# Fitting a minibinder to a strand edge

An exposed β-strand offers backbone hydrogen bonds that many sequences could make, so a binder must also fit the side chains around it. On this target, a Tat pathway signal sequence domain protein from Alphaproteobacteria, those surroundings mix nonpolar patches with acidic groups that are costly to take out of water.

Target sequence: MDSRQNAGPCPPVAALYDASRIVEFSGDSNSFNEISYTGEITGVELVCRYLDDQPMRAEVEIDFAFGKGPQADSNRHTYRYWVAVTRRSSKVLAKQYFTVDANFAGNTVDGRREVIQDILVPRADETISGSNFEVIVGFDLTDEQLAFNREGRRFRLDAGS

Starting minibinder, 65 residues: MEKEFVKKKAKEFISFLEKKGFKLKGTLIFEPRKEKNGFIRYRVFFQMRKKDFLYFFFKAFYYKR

A model of the two together, with the target as the first chain:
Amino acid sequence: MDSRQNAGPCPPVAALYDASRIVEFSGDSNSFNEISYTGEITGVELVCRYLDDQPMRAEVEIDFAFGKGPQADSNRHTYRYWVAVTRRSSKVLAKQYFTVDANFAGNTVDGRREVIQDILVPRADETISGSNFEVIVGFDLTDEQLAFNREGRRFRLDAGS
Amino acid sequence: MEKEFVKKKAKEFISFLEKKGFKLKGTLIFEPRKEKNGFIRYRVFFQMRKKDFLYFFFKAFYYKR
């Protein structure tokens, strides 16, 4: 057995609640009739690999459920999201931004899976366990979108699932 | 039997997170799925709070019959 194989714990992975959904509006009223697109993070998984004294390498898999609202004008839409490496759930050590494309193809819902293979967890040396870190994901929200989520308003345009 | 094994493993993981200062909110949701390679994948969802933030945690457990 190669002693350099992944033998240590991986960082726990989670979505930040207030950033786990996105609702895009075509107007300023925050009404259901003005929704253009929605998104939800429905799952996230992480596997990791210890490589001696190097930063730990993590692979993150994110599941999305996307929806079209009444004001959608395309079967295609691009969402931005981020993956953050944190310590003590409050100190952001690294943050990377990504995009994911929905293709509704005439449907009102589209499920997508994204795999990010090179998230580096900056362990200082081989004595630092990955369990000291967390990996957090979320949509890249505008201030208005974040405020909407914090008010507890949620729309389920794809609730027919 | 396999659900009870997964439930035990999930509780151990939650206990680990509680030692990091997270507090469980609500209940666990289990989603079993059979994989082609003979493994069964259980995806477990749960919410935990730490300070002013709420987090959705996801954990997959695999076992072979």

All structures and binding outcomes here come from computation, and none has been measured. Each round compares a variant with the running best, initially the starting design.

## Round 1. What happens when F22H and F57L are combined?

The pair underperforms the starting design in silico and is dropped. Originally, binder loop residue Phe22 rests against target Ser89, while Phe57, in the binder's third strand, covers target Ala14. Histidine is more polar and leucine is smaller, and the variant has no reliable placement. Either substitution, or both, could be responsible.

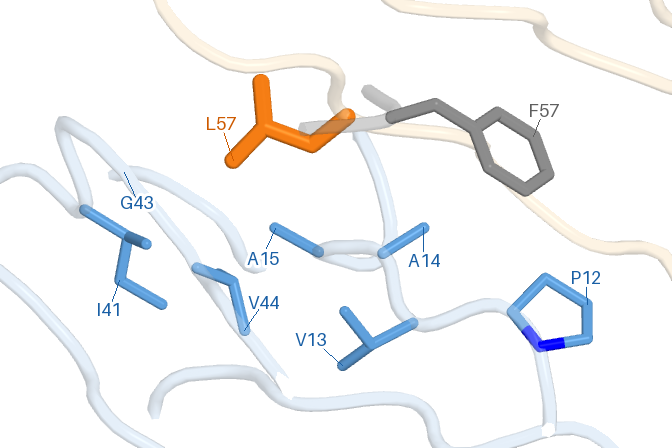
F57L near target Val13, Ala14 and Ala15, with the old side chain gray, the new one orange and target residues blue. Dashes in these pictures mark polar contacts in a single prediction; the text follows the consensus of the predictions, so the two can differ.

## Round 2. How does F56N fare?

In silico, it underperforms the running best. Phe56, in the binder's third strand, makes a backbone hydrogen bond with target Ala15 and lies against target Tyr17 and Ser20. Asparagine could make the same backbone bond, yet no dependable pose emerges, suggesting that the side chain helps hold the strand in place.

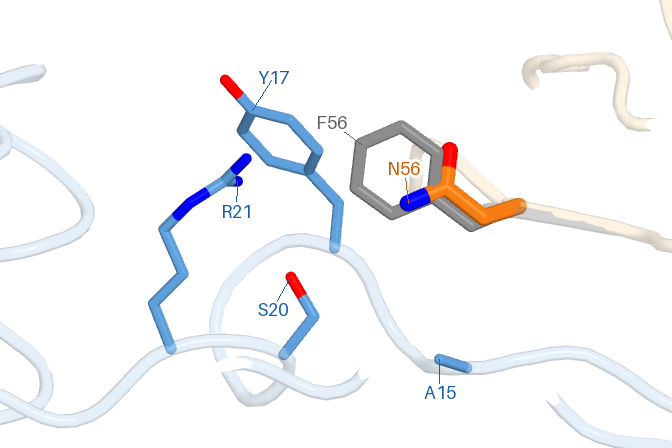
F56N laid onto the earlier pose, beside target Ala15, Tyr17 and Ser20.

## Round 3. What does F22K do?

This variant underperforms in silico, so the starting design stays. Lysine replaces the binder loop's ring beside target Ser89 with a flexible, charged chain, and the docking becomes uncertain. The loop may need nonpolar bulk, either for that contact or for its own shape.

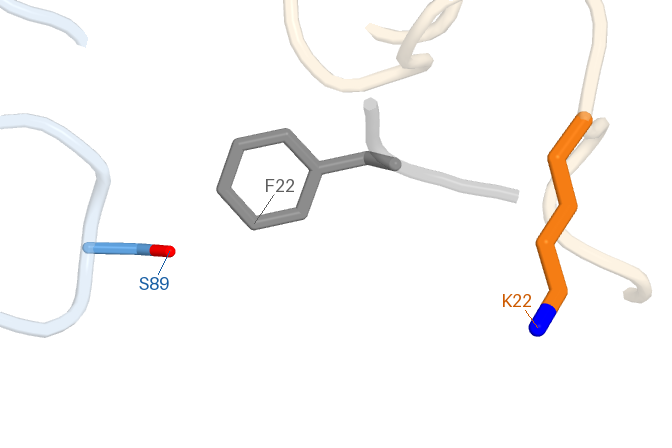
F22K superimposed on the earlier pose, next to target Ser89.

## Round 4. What follows from F45P?

Proline underperforms phenylalanine in silico. Phe45, in the binder's second strand, only grazes target Thr42, so lost contact hardly explains why the variant lacks a convincing pose. Proline restricts the backbone and has no amide hydrogen to donate, making damage to the binder's sheet a likelier cause.

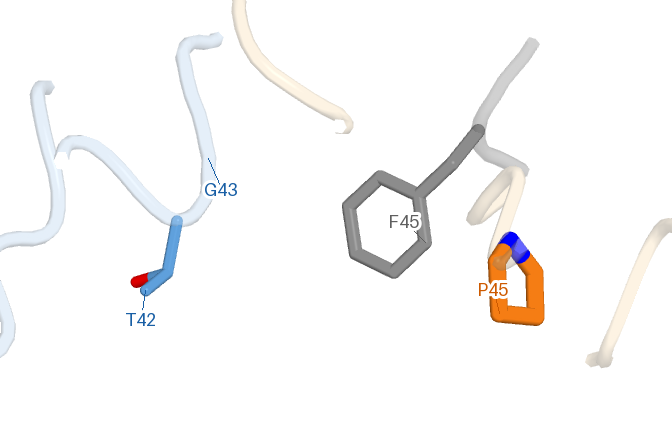
F45P laid onto the earlier pose, near target Thr42 and Gly43.

## Round 5. How does Q47L compare?

The two designs are about level in silico, and the substitution is not kept. Gln47, in the binder's second strand, brushes target Tyr17. The variant adopts a different pose in which Leu47 brushes target Ala14 instead. Neither side chain appears to contribute much in these poses.

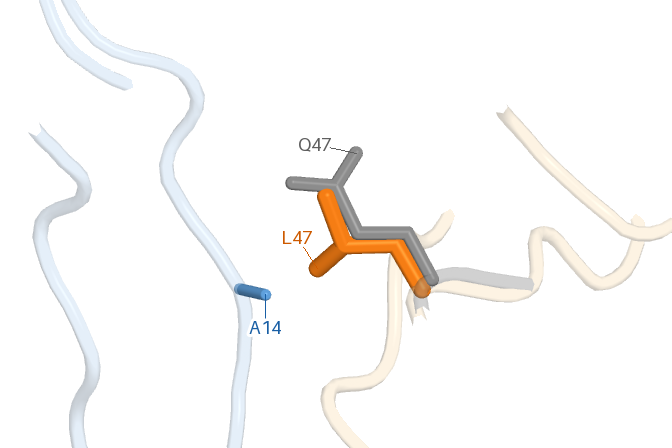
Q47L near target Ala14, with the old binder laid onto the new pose.

## Round 6. What is the effect of L17V?

L17V outperforms the starting design in silico and becomes the running best. In the binder's helix, Leu17 sits against target Pro12, whereas the shorter Val17 scarcely reaches it. Reduced contact does not explain the gain, though a smaller side chain might let neighboring residues settle more comfortably.

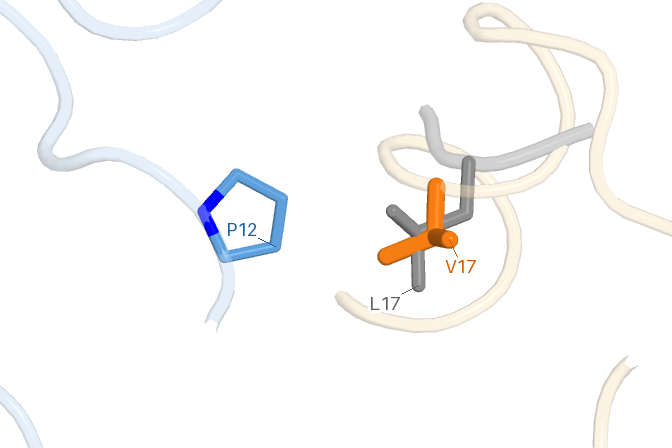
L17V beside target Pro12.

## Round 7. Where does R43P rank?

It underperforms the new running best in silico. Arg43, in the binder's second strand, forms a salt bridge with target Asp63, while proline makes no lasting target contact. Binder Arg41 and position 43 both stop placing positive charge near target Arg113, but the lost bridge and a probable strand distortion seem to outweigh that relief.

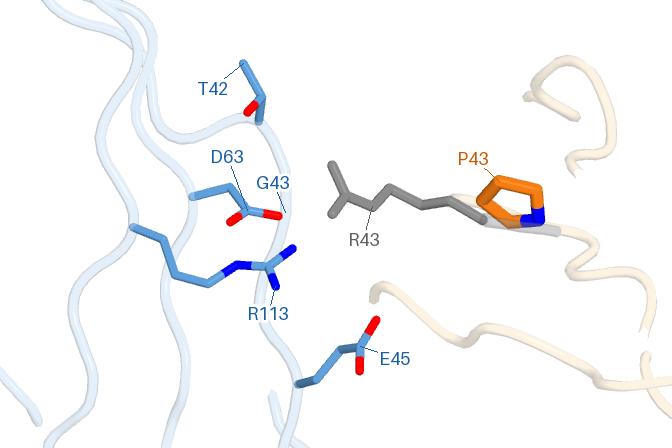
R43P with target Glu45, Asp63 and Arg113.

## Round 8. What does F56N do in the Val17 binder?

Here it underperforms in silico by a wide margin. Binder Phe56 pairs with the backbone of target Ala15 and leans on target Tyr17, and with asparagine the complex again cannot be placed reliably. In both backgrounds, a small polar residue with little preference for strands seems a poor substitute.

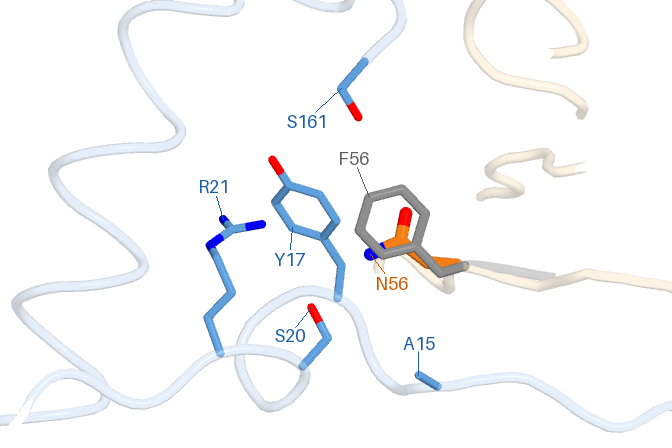
F56N superimposed on the earlier pose, near target Ala15, Tyr17 and Arg21.

## Round 9. What comes of L54A?

Alanine greatly underperforms leucine in silico. Leu54, in the binder's third strand, meets target Tyr17 through both a backbone hydrogen bond and side-chain packing. Trimming it to a methyl group leaves no clear pose. The longer chain probably supports the pairing by covering the tyrosine ring.

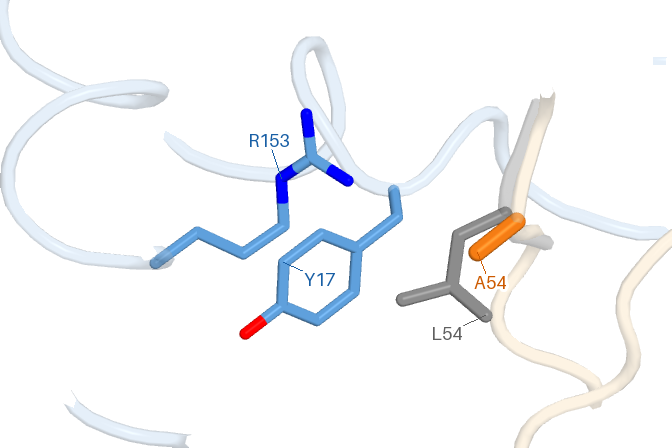
L54A laid onto the earlier pose, with target Tyr17 and Arg153.

## Round 10. How do F13I and L54Q fare together?

Together they underperform heavily in silico, and neither is kept. The binder's helix loses the Phe13 ring that lies on target Pro12, while a polar amide replaces binder Leu54 beside target Tyr17. No trustworthy pose results, and the cost cannot be divided between the two substitutions.

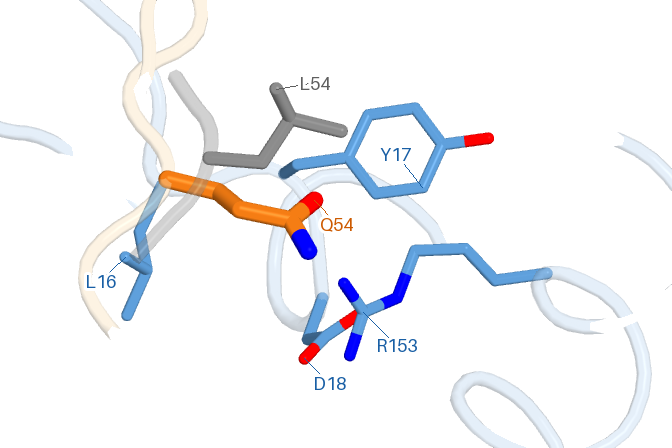
L54Q superimposed on the earlier pose, near target Leu16, Tyr17 and Asp18.

## Round 11. What happens with F45Y?

Tyrosine roughly matches phenylalanine in silico, so the binder keeps Phe45. This second-strand residue has no consistent target contact in the running best, and Tyr45 only skims target Thr42. Set beside the proline result, this suggests that the position matters mainly to the binder's fold.

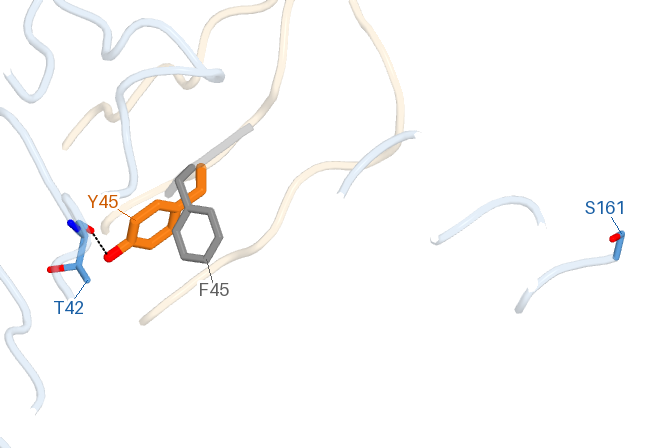
F45Y with target Thr42 and Ser161.

## Round 12. How does the design respond to K20N?

It underperforms sharply in silico. From the binder's helix, Lys20 lies along target Pro12 and Glu134, donates a hydrogen bond to the backbone of target Ser131 and forms a salt bridge with that same glutamate. The variant has no well-defined pose, plausibly because asparagine lacks both the reach and the charge for these jobs.

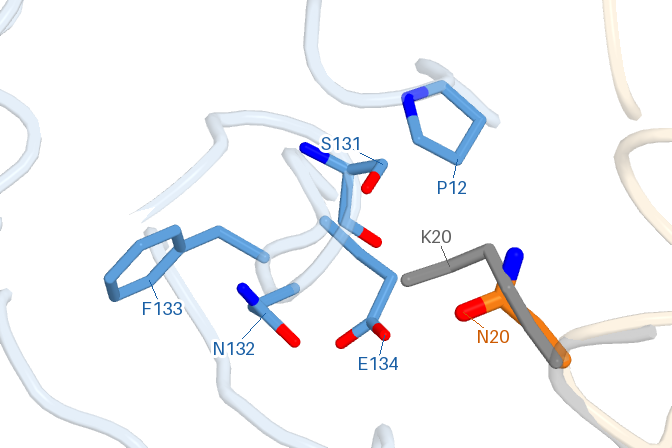
K20N laid onto the earlier pose, among target Pro12, Ser131 and Glu134.

## Round 13. What is the result of F57V?

In silico, the variant underperforms the running best by a long way. Binder Phe57 covers target Ala14 from the third strand, and with valine the placement is uncertain. Valine suits strands well, so the likelier problem is size: a small target alanine leaves room that a broad ring can fill.

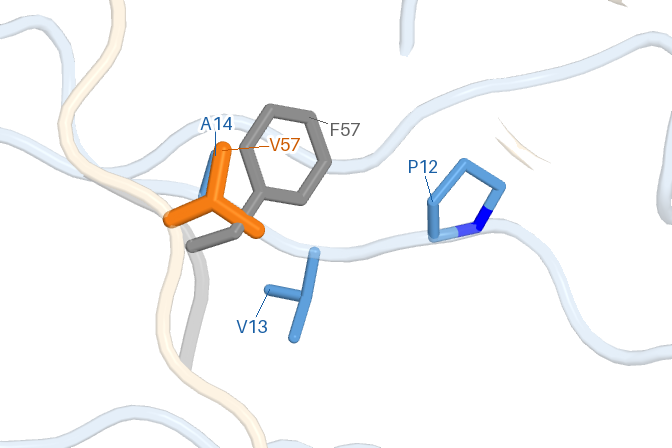
F57V beside target Pro12, Val13 and Ala14.

## Round 14. What do L54K and F58Q do as a pair?

They strongly outperform the running best in silico, and both are carried forward with Val17. In the binder's third strand, Lys54 retains leucine's backbone bond and packing with target Tyr17, presumably laying its methylene groups on the ring. Binder Phe58 lay over target Thr42, Gly43 and Val44. Gln58 keeps the latter two contacts and adds hydrogen bonds to the target's Val44 backbone and Glu45.

Elsewhere, binder Phe56 shifts its packing from target Tyr17 to Ala15 and Thr42. Binder Arg41 loses both a salt bridge with target Glu45 and its unfavorable closeness to target Arg113. The new hydrogen bonds are a plausible source of the gain, but neither substitution is tested alone.

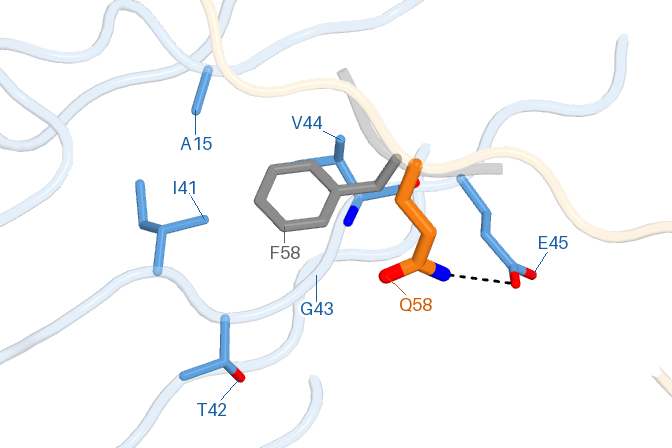
F58Q with target Thr42, Gly43, Val44 and Glu45.

## Round 15. How does Y55W turn out?

Tryptophan underperforms severely in silico. Tyr55, in the binder's third strand, nestles among target Ala14, Leu16 and Ile136. The variant docks differently, with Trp55 against target Pro12, Val13, Ala14 and Glu134. The larger ring system may not fit the original nonpolar patch.

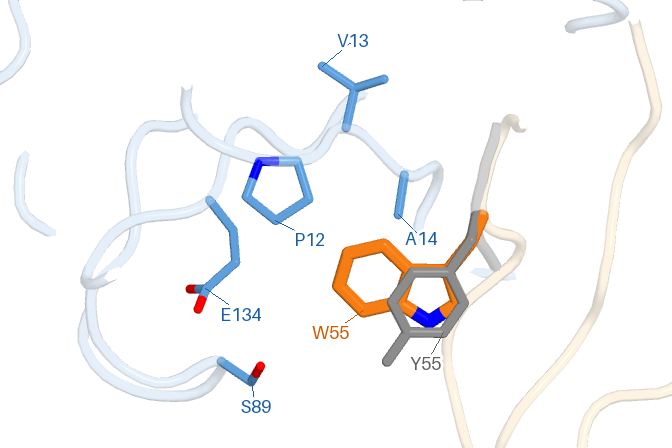
Y55W near target Pro12, Val13, Ala14 and Glu134, with the old binder laid onto the new pose.

## Round 16. Where does K54F stand?

This substitution greatly underperforms in silico, and the binder keeps Lys54. Lysine's backbone bond and packing with target Tyr17 give way to an unresolved pose. Since leucine and lysine are accommodated while alanine and phenylalanine are not, this strand position seems to need both length and flexibility.

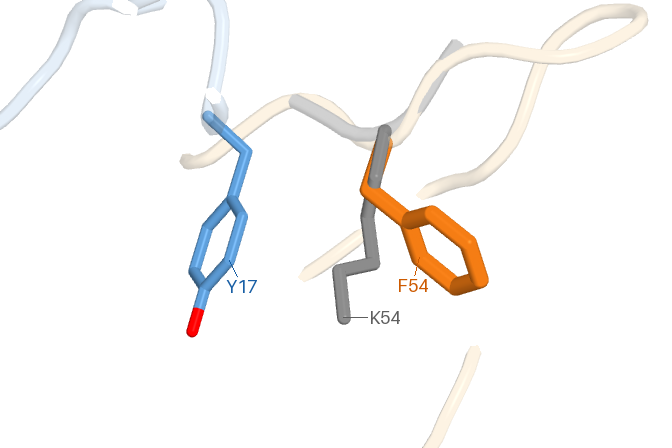
K54F superimposed on the earlier pose, beside target Tyr17.

## Round 17. What does Q58T change?

Threonine outperforms glutamine in silico and is kept. In the binder's third strand, Thr58 still contacts target Gly43 and hydrogen-bonds to the target's Val44 backbone, but gives up packing on Val44 and the bond to target Glu45. That glutamate gains a hydrogen bond from binder Tyr62 and loses its salt bridge with binder Arg43. Threonine's preference for strands may let it supply the backbone contact with less flexibility to pay for.

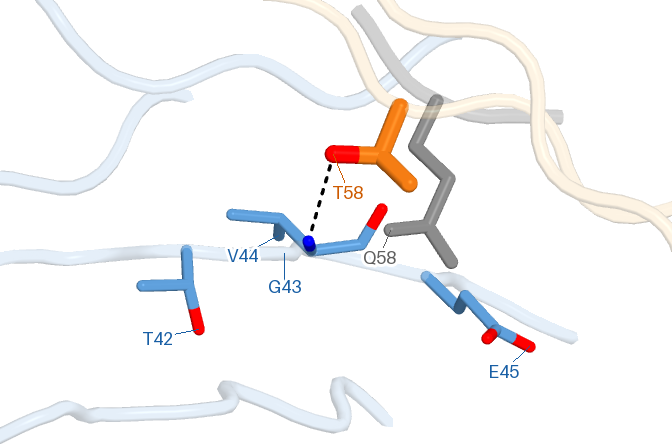
Q58T beside target Gly43, Val44 and Glu45.

## The resulting design

The best design overall comes from round 17. It carries L17V, L54K and F58T relative to the start, which it far outperforms in silico, and its interface is predicted with confidence.

Final sequence: MEKEFVKKKAKEFISFVEKKGFKLKGTLIFEPRKEKNGFIRYRVFFQMRKKDFKYFFTKAFYYKR

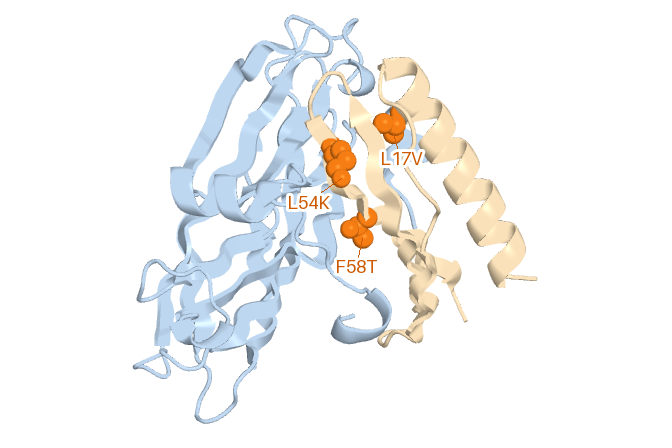
The final complex, with the target pale blue, the binder pale orange and the side chains changed by L17V, L54K and F58T as orange spheres.

## What this target wants from a binder

The predictions favor a strand whose positions 54 and 56 pair with the backbone of target Tyr17 and Ala15. Along that binder strand, they prefer a flexible chain with some length at 54, such as lysine or leucine, tyrosine at 55 over target Leu16 and Ile136, and phenylalanine at 56 and 57. At 58, a compact hydrogen-bonding side chain that reaches the target's Val44 backbone ranks highest.

Around the strand, the modelled interface relies on positive charges at binder positions 20 and 43, facing target Glu134 and Asp63. Valine is preferred to leucine at binder position 17, and phenylalanine to lysine at 22.

The predictions disfavor proline in the binder's second strand, a short neutral residue at 20, small replacements for the rings at 56 and 57, tryptophan at 55, and either alanine or phenylalanine at 54.